The binder covers a patch of a MaoC-like protein from Actinomycetes where a β-strand runs beside helices and loops. The strand offers backbone hydrogen bonds, and the surface around it mixes aromatic, polar and charged side chains.

Target sequence: MIGNIEPAAGAEIEPVVLHTDPTRVQRFGATTHNAHRIHYDTAYARAEGLADRVVMAQLHGTLFFRAATRYVGDPDAVLSVGWQNRAPAYVGTTLTVTGTVREVHDDRIVLGLEERDSDGTLCAAGEAVVARR

Starting minibinder, 84 residues: MEEETFTIEILGKEGLGVSSEADEIVFLAAAALMSVVPEGETEYSAADVVRSLAGLEIEEFKDDRVRIRAIKKGNTYRIIIEFR

Backbone model:
Amino acid sequence: MIGNIEPAAGAEIEPVVLHTDPTRVQRFGATTHNAHRIHYDTAYARAEGLADRVVMAQLHGTLFFRAATRYVGDPDAVLSVGWQNRAPAYVGTTLTVTGTVREVHDDRIVLGLEERDSDGTLCAAGEAVVARR
Amino acid sequence: MEEETFTIEILGKEGLGVSSEADEIVFLAAAALMSVVPEGETEYSAADVVRSLAGLEIEEFKDDRVRIRAIKKGNTYRIIIEFR
């Protein structure tokens, strides 16, 4: 069954969902050597003008990578992932990555990706390119 | 918030589909470099980067076929993961 579905521009991809509980965010930061206090220290984040602790940009990229891998079914086929932050994602929110097939080429597929928090705020937007086969 | 742009490119992955978990660890290591990369271009081995990830085991020299180039130009971060 895998590989029987012909890609089509405009088709929606399977979403990726992640709950960003404080423990998960702190472990991600430790694993990636990102010790910036805005990710774990609420008082510090508020002093910087944020409403709460924020999810790091690298976590957004990781979710886009998962969305691309899930779509193509082969992580070896993921050629690139690019993204830009749009709004802060606060620790404790549930992030949902959605996307569509944007372009279909002979050798590759381009996915348009968006990440929204539980309030519907667009936190990140990006693109993934996957190889066809 | 700074308007930062991030790209991770993956080159030469043919024949390396051992598991999605191994590729995710390499991607995570590349994402981690974005926190520390200096302006300009810097090259890292995958082993050097992944070894620093807390709580992860890497198989000795299994990923020595992987090189990571980090390119920072202002607010634009481009990480290139090359498999040989």

At the start, the binder's first strand pairs with the target strand at Leu79, Val81 and Trp83, while its first helix lies across target residues including Thr32, Gln58, Phe65 and Pro75. All structures and mutation effects here are computed, with outcomes judged from interface scores rather than measured in experiments. Each mutant is made from, and compared with, the best design so far, called the current lead.

## Mutant 1: A32L

What happens when Ala32, in the binder's first helix, grows into a leucine?

Prediction: A32L scores level with the starting design and is not kept. Alanine rests against target Thr32, and leucine reaches His33 as well. Other contacts form, but binder Glu24 loses its salt bridge to target Arg66, so gains and losses may cancel.

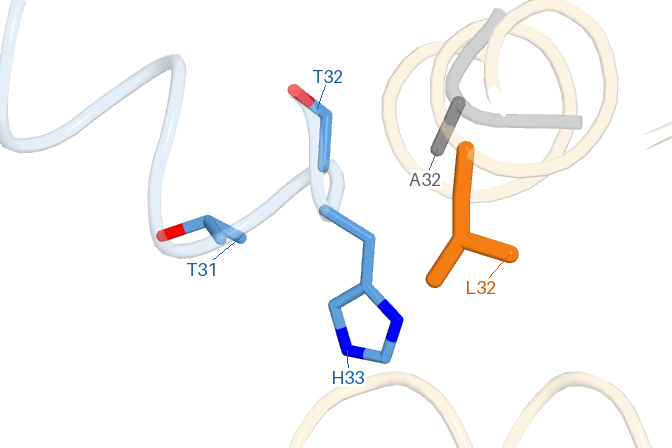
A32L beside target Thr31, Thr32 and His33, with the old side chain in gray, the new one in orange and target residues in blue. Dashes in these pictures mark polar contacts in a single prediction; only those that persist from model to model count as bonds in the text.

## Mutant 2: A31L

How does the same substitution fare one position earlier?

Prediction: A31L is predicted to improve binding, and this mutant becomes the current lead. Alanine meets only target Gln58, through packing and a backbone hydrogen bond. Leucine lacks that bond but lies against both Gln58 and Trp83, probably filling space beside the tryptophan ring with nonpolar surface.

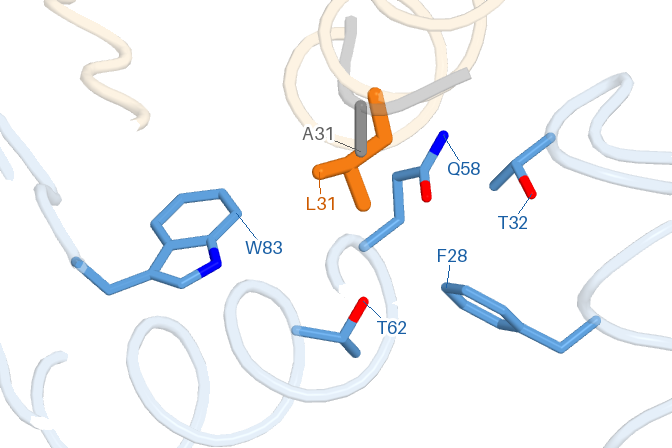
A31L among target Phe28, Thr32, Gln58, Thr62 and Trp83.

## Mutant 3: E4Q

Does the charge on Glu4, just ahead of the binder's first strand, matter?

Prediction: E4Q is neutral by the score and is set aside. Glutamine keeps the backbone pairing with target Asn85 and adds a side-chain hydrogen bond to it. Such a bond may be worth little where water can compete.

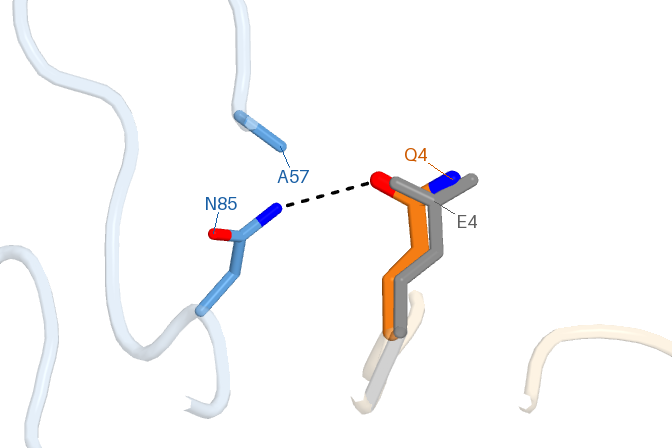
E4Q near target Ala57 and Asn85.

## Mutant 4: K13L

What does leucine do in place of Lys13, in the loop after the binder's first strand?

Prediction: K13L scores below the current lead. Lysine lies against target Asp76 and hydrogen-bonds to the backbone of Pro75 and Asp76, whereas leucine finds no lasting contact. The cost could come from the missing bonds or from placing a greasy side chain in a polar setting.

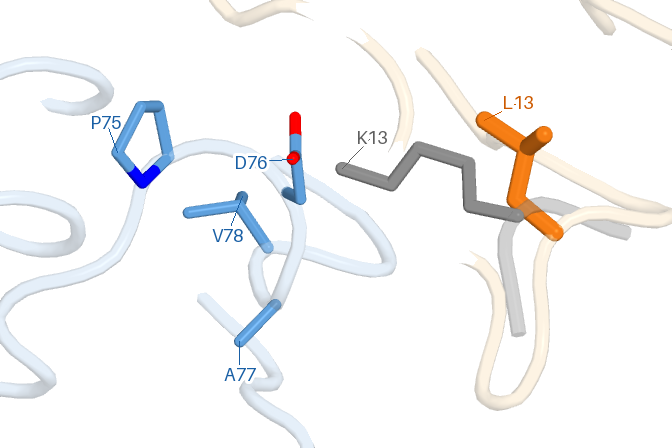
K13L with target Pro75, Asp76, Ala77 and Val78.

## Mutant 5: L31F

How does an aromatic ring compare with leucine at binder position 31?

Prediction: L31F is inferior by the score, so leucine stays. Phenylalanine spreads over target Thr32, Gln58, Gly61, Thr62 and Phe65 but gives up Trp83. Binder Phe27 also loses target Gly61, and binder Ser35 loses its hydrogen bond to the Thr32 backbone. The ring may crowd its neighbors, so touching more of the target need not mean fitting it better.

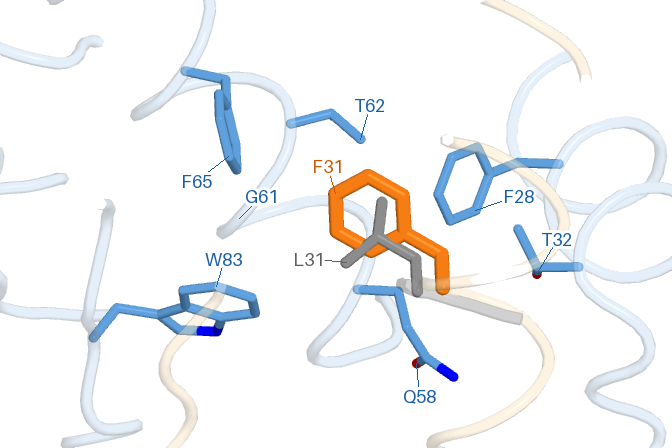
L31F among target Thr32, Gln58, Gly61, Thr62, Phe65 and Trp83.

## Mutant 6: F6I

What follows when Phe6, in the binder's first strand, becomes isoleucine?

Prediction: F6I is predicted to be harmful. Phenylalanine sits against target Ala57 and Trp83. Isoleucine preserves the packing and backbone pairing with Trp83 but no longer reaches Ala57, and binder Met34 shifts from Trp83 to target Gln58. The shorter, branched side chain seems to leave this cluster less well filled.

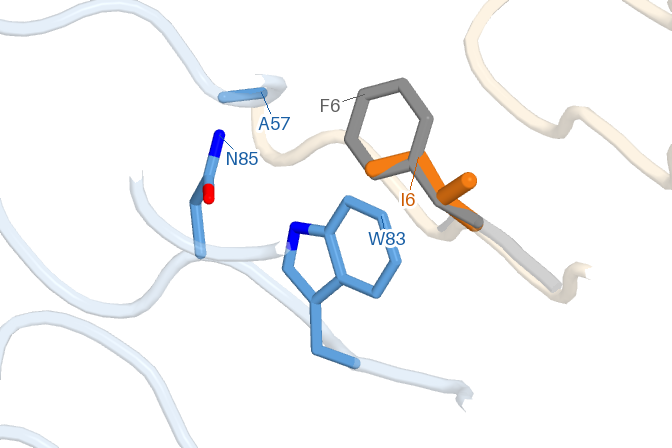
F6I beside target Ala57, Trp83 and Asn85.

## Mutant 7: M34N

What is the effect of a polar asparagine in place of Met34, in the binder's first helix?

Prediction: M34N scores far below the current lead. Methionine lies against target Trp83, while asparagine instead hydrogen-bonds to target Gln58. Binder Leu31 also loses touch with Trp83. A new polar bond apparently cannot repay the loss of nonpolar cover over the tryptophan.

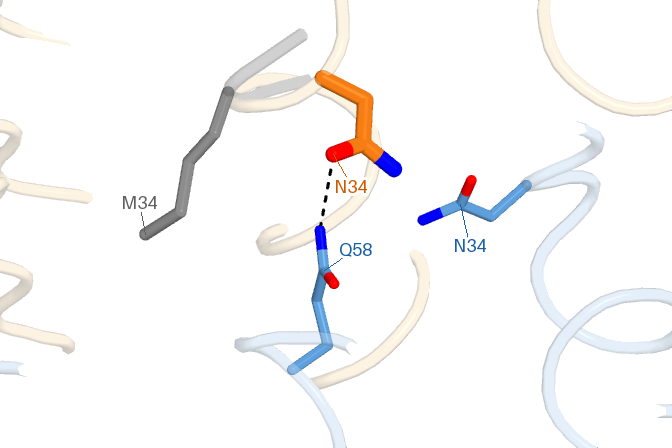
M34N near target Asn34 and Gln58, with the old binder laid onto the new pose.

## Mutant 8: T5V

Does it matter whether binder strand position 5 carries a hydroxyl or a methyl group?

Prediction: T5V is predicted to be harmless, but brings no gain and is not kept. Threonine hydrogen-bonds to target Gln84, and the similarly shaped valine rests against it instead. Binder Glu4 loses its backbone pairing with target Asn85 at no evident net cost.

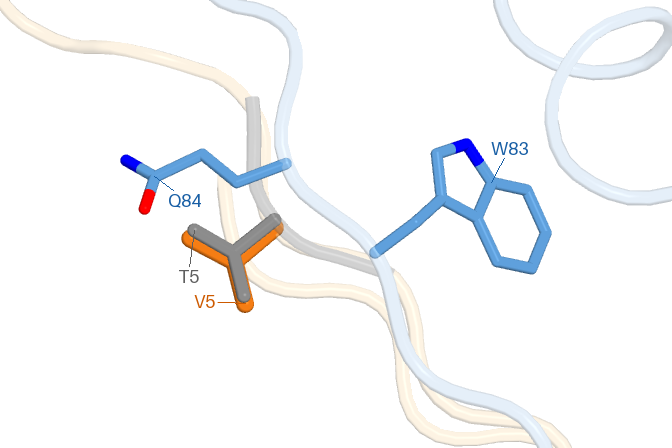
T5V next to target Trp83 and Gln84.

## Mutant 9: L31K

How does binder position 31 respond to a positive charge?

Prediction: L31K is predicted to impair binding severely. Leucine nestles against target Gln58 and Trp83, but the lysine mutant cannot be placed reliably on the target, so its contacts are unknown. A plausible cause is the cost of burying a charge without a partner.

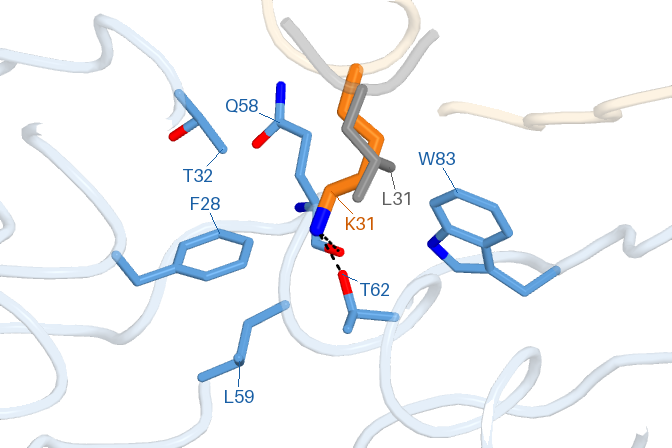
L31K with target Phe28, Thr32, Gln58, Leu59, Thr62 and Trp83.

## Mutant 10: F6Y

What does adding a hydroxyl to the ring of binder Phe6 do?

Prediction: F6Y scores about the same as the current lead, which keeps phenylalanine. Tyrosine retains the packing against target Ala57 and Trp83 and the backbone bond to Trp83. Set beside F6I, this suggests that the size and flat shape of the ring are what count.

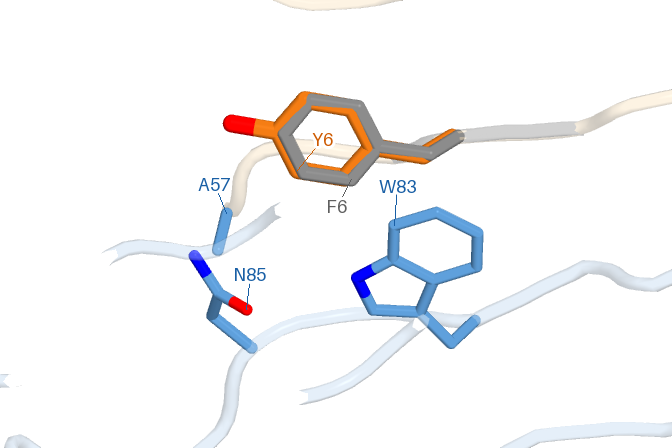
F6Y beside target Ala57, Trp83 and Asn85.

## Mutant 11: E59D

Does shortening Glu59, in a binder loop, affect the interface?

Prediction: E59D leaves the score essentially unchanged and is not adopted. Neither side chain holds a lasting contact with the target and the charge is the same, which fits the lack of an effect.

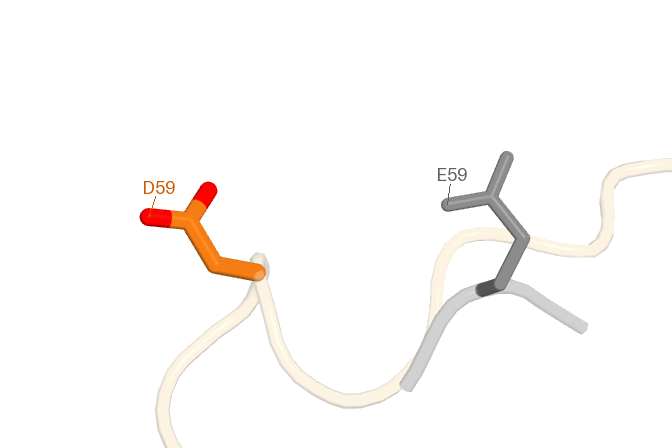
E59D, with the old binder laid onto the new pose and no target residue near enough to be drawn.

## Mutant 12: E9D

What about the same shortening at Glu9, in the binder's first strand?

Prediction: E9D is predicted to be neutral, and glutamate stays. Glutamate only grazes target Leu79 and Ser80, while aspartate forms a hydrogen bond to Ser80. As with E4Q, an added polar bond along the strand brings no clear benefit.

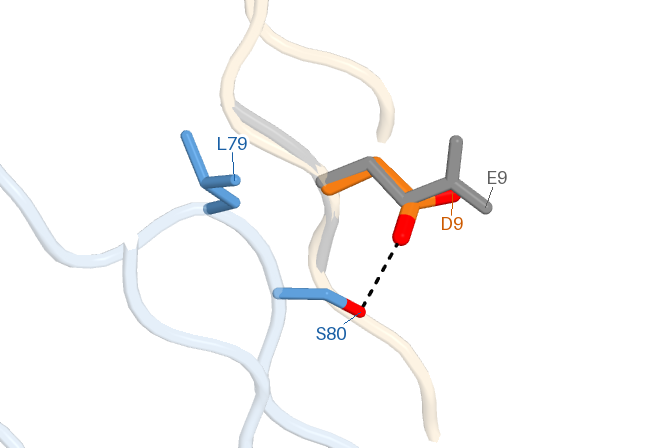
E9D alongside target Leu79 and Ser80.

## Mutant 13: K13G

What happens if binder Lys13 has its side chain removed altogether?

Prediction: K13G is predicted to be harmless, though the current lead retains lysine. Glycine merely brushes target Asp76 and lacks lysine's hydrogen bonds to the Pro75 and Asp76 backbone. Those bonds therefore look dispensable. The penalty for K13L more likely reflects leucine's poor fit in this loop, although glycine's flexibility may also make up for the lost bonds.

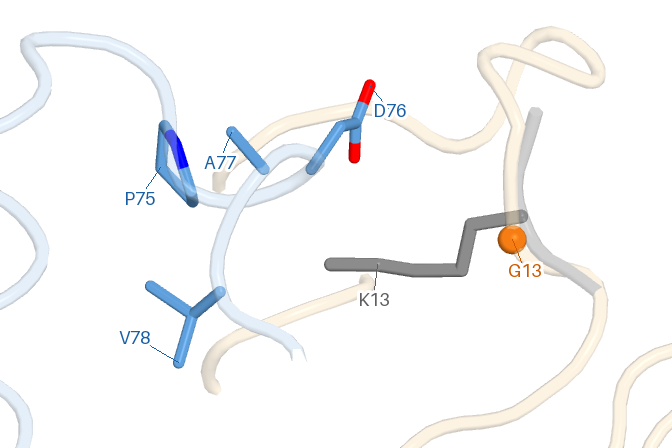
K13G with target Pro75, Asp76, Ala77 and Val78.

## Mutant 14: D23I

How does isoleucine compare with Asp23 in the binder's first helix?

Prediction: D23I scores far above the current lead and is carried forward with A31L. Aspartate touches target Pro75 but brings its negative charge close to target Asp76. Isoleucine fits against Phe65, Pro75 and Asp76, and binder Glu24 now meets Pro75 too. Relief of charge repulsion and added nonpolar packing probably both contribute, though this mutant cannot separate them.

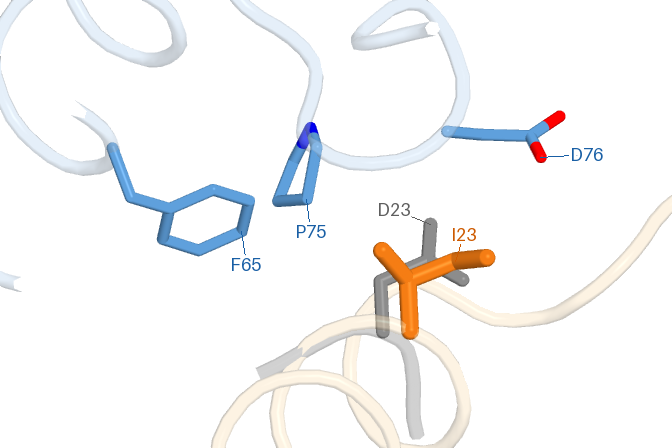
D23I beside target Phe65, Pro75 and Asp76.

## Mutant 15: E4Q

How does glutamine at binder position 4 fare with Ile23 in place?

Prediction: E4Q scores on a par with the current lead and is not kept. In this background glutamate already hydrogen-bonds to target Asn85 through both backbone and side chain, and glutamine does likewise. Binder Thr5 gains a hydrogen bond to target Gln84 without evident benefit.

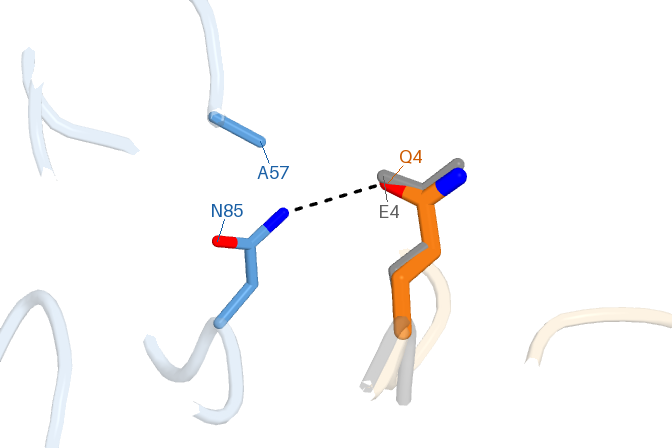
E4Q with target Ala57 and Asn85.

## Mutant 16: A54L

What does a larger side chain do at Ala54, in the binder's second helix?

Prediction: A54L is superior by the score and joins the current lead. Alanine has no lasting contact with the target, and leucine only skims target Thr31. Binder Ser35 meanwhile shifts its packing from target Asn34 to His33. These small changes do not clearly explain the gain.

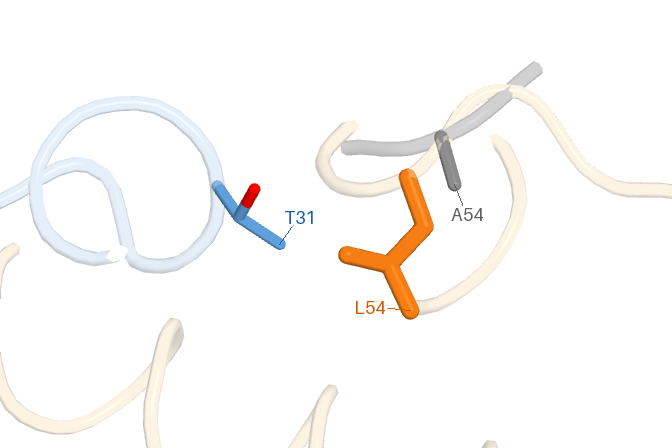
A54L near target Thr31.

## Mutant 17: E4R

What follows from reversing the charge at binder position 4?

Prediction: E4R makes no real difference to the score, so glutamate remains. Arginine loses the side-chain hydrogen bond to target Asn85 but preserves the backbone pairing, which suggests that the side chain here contributes little.

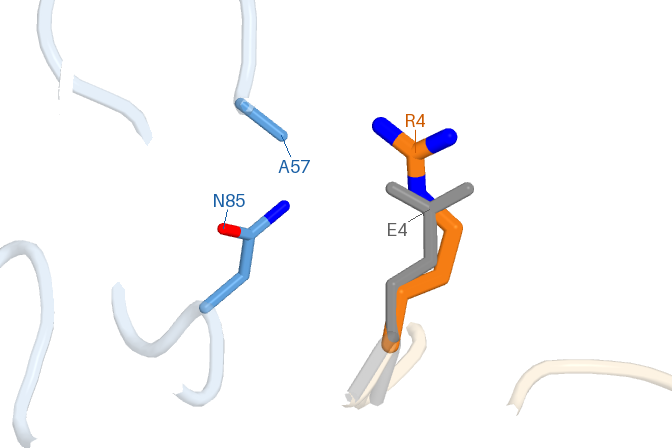
E4R near target Ala57 and Asn85.

## Mutant 18: E4Q

How does glutamine at binder position 4 behave once Leu54 is present?

Prediction: E4Q is predicted to be neutral, and the current lead stands. Glutamine reproduces glutamate's backbone and side-chain hydrogen bonds to target Asn85, neither of which requires a charge.

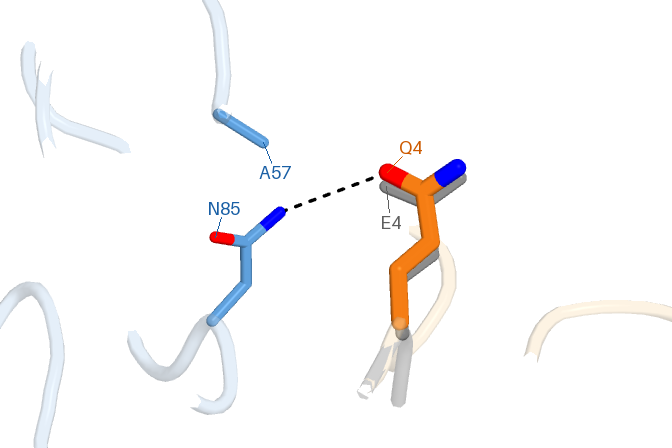
E4Q beside target Ala57 and Asn85.

## The best design and what the target favors

The best design is D23I/A31L/A54L. It scores far above the start, and its interface is modelled with confidence.

Final sequence: MEEETFTIEILGKEGLGVSSEAIEIVFLAALALMSVVPEGETEYSAADVVRSLLGLEIEEFKDDRVRIRAIKKGNTYRIIIEFR

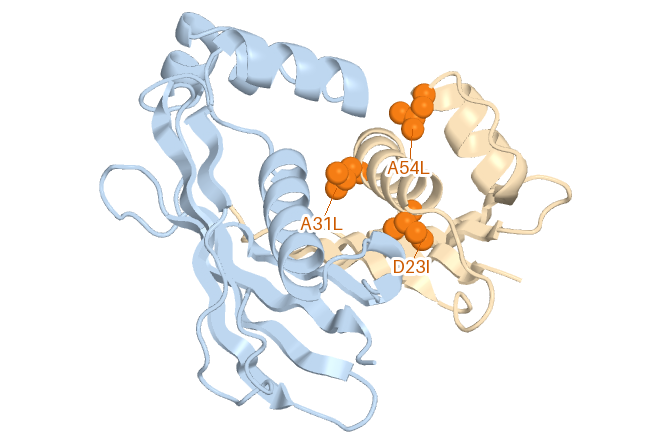
The whole final complex, with the target in pale blue, the binder in pale orange and the side chains changed by D23I/A31L/A54L as orange spheres.

The predictions favor nonpolar cover around target Trp83: an aromatic ring at binder position 6, leucine at 31 and methionine at 34. Position 31 is selective, with alanine apparently too small, phenylalanine too bulky and lysine strongly disfavored. Isoleucine at 6 and especially asparagine at 34 are also best avoided.

Near target Phe65, Pro75 and Asp76, the predictions strongly prefer nonpolar isoleucine to acidic aspartate at binder position 23, next to the packing supplied by binder Phe27. They also favor leucine over alanine at 54, for reasons that remain unclear.

Along the target strand, binder positions 4, 6, 8 and 10 supply backbone pairing, while the side-chain changes tried at 4, 5 and 9 matter little. Binder loop position 13 accepts lysine or glycine but disfavors leucine. Overall, the predictions favor keeping the strand paired and fitting nonpolar side chains of suitable size against Trp83 and Phe65, with little reward for extra polar bonds.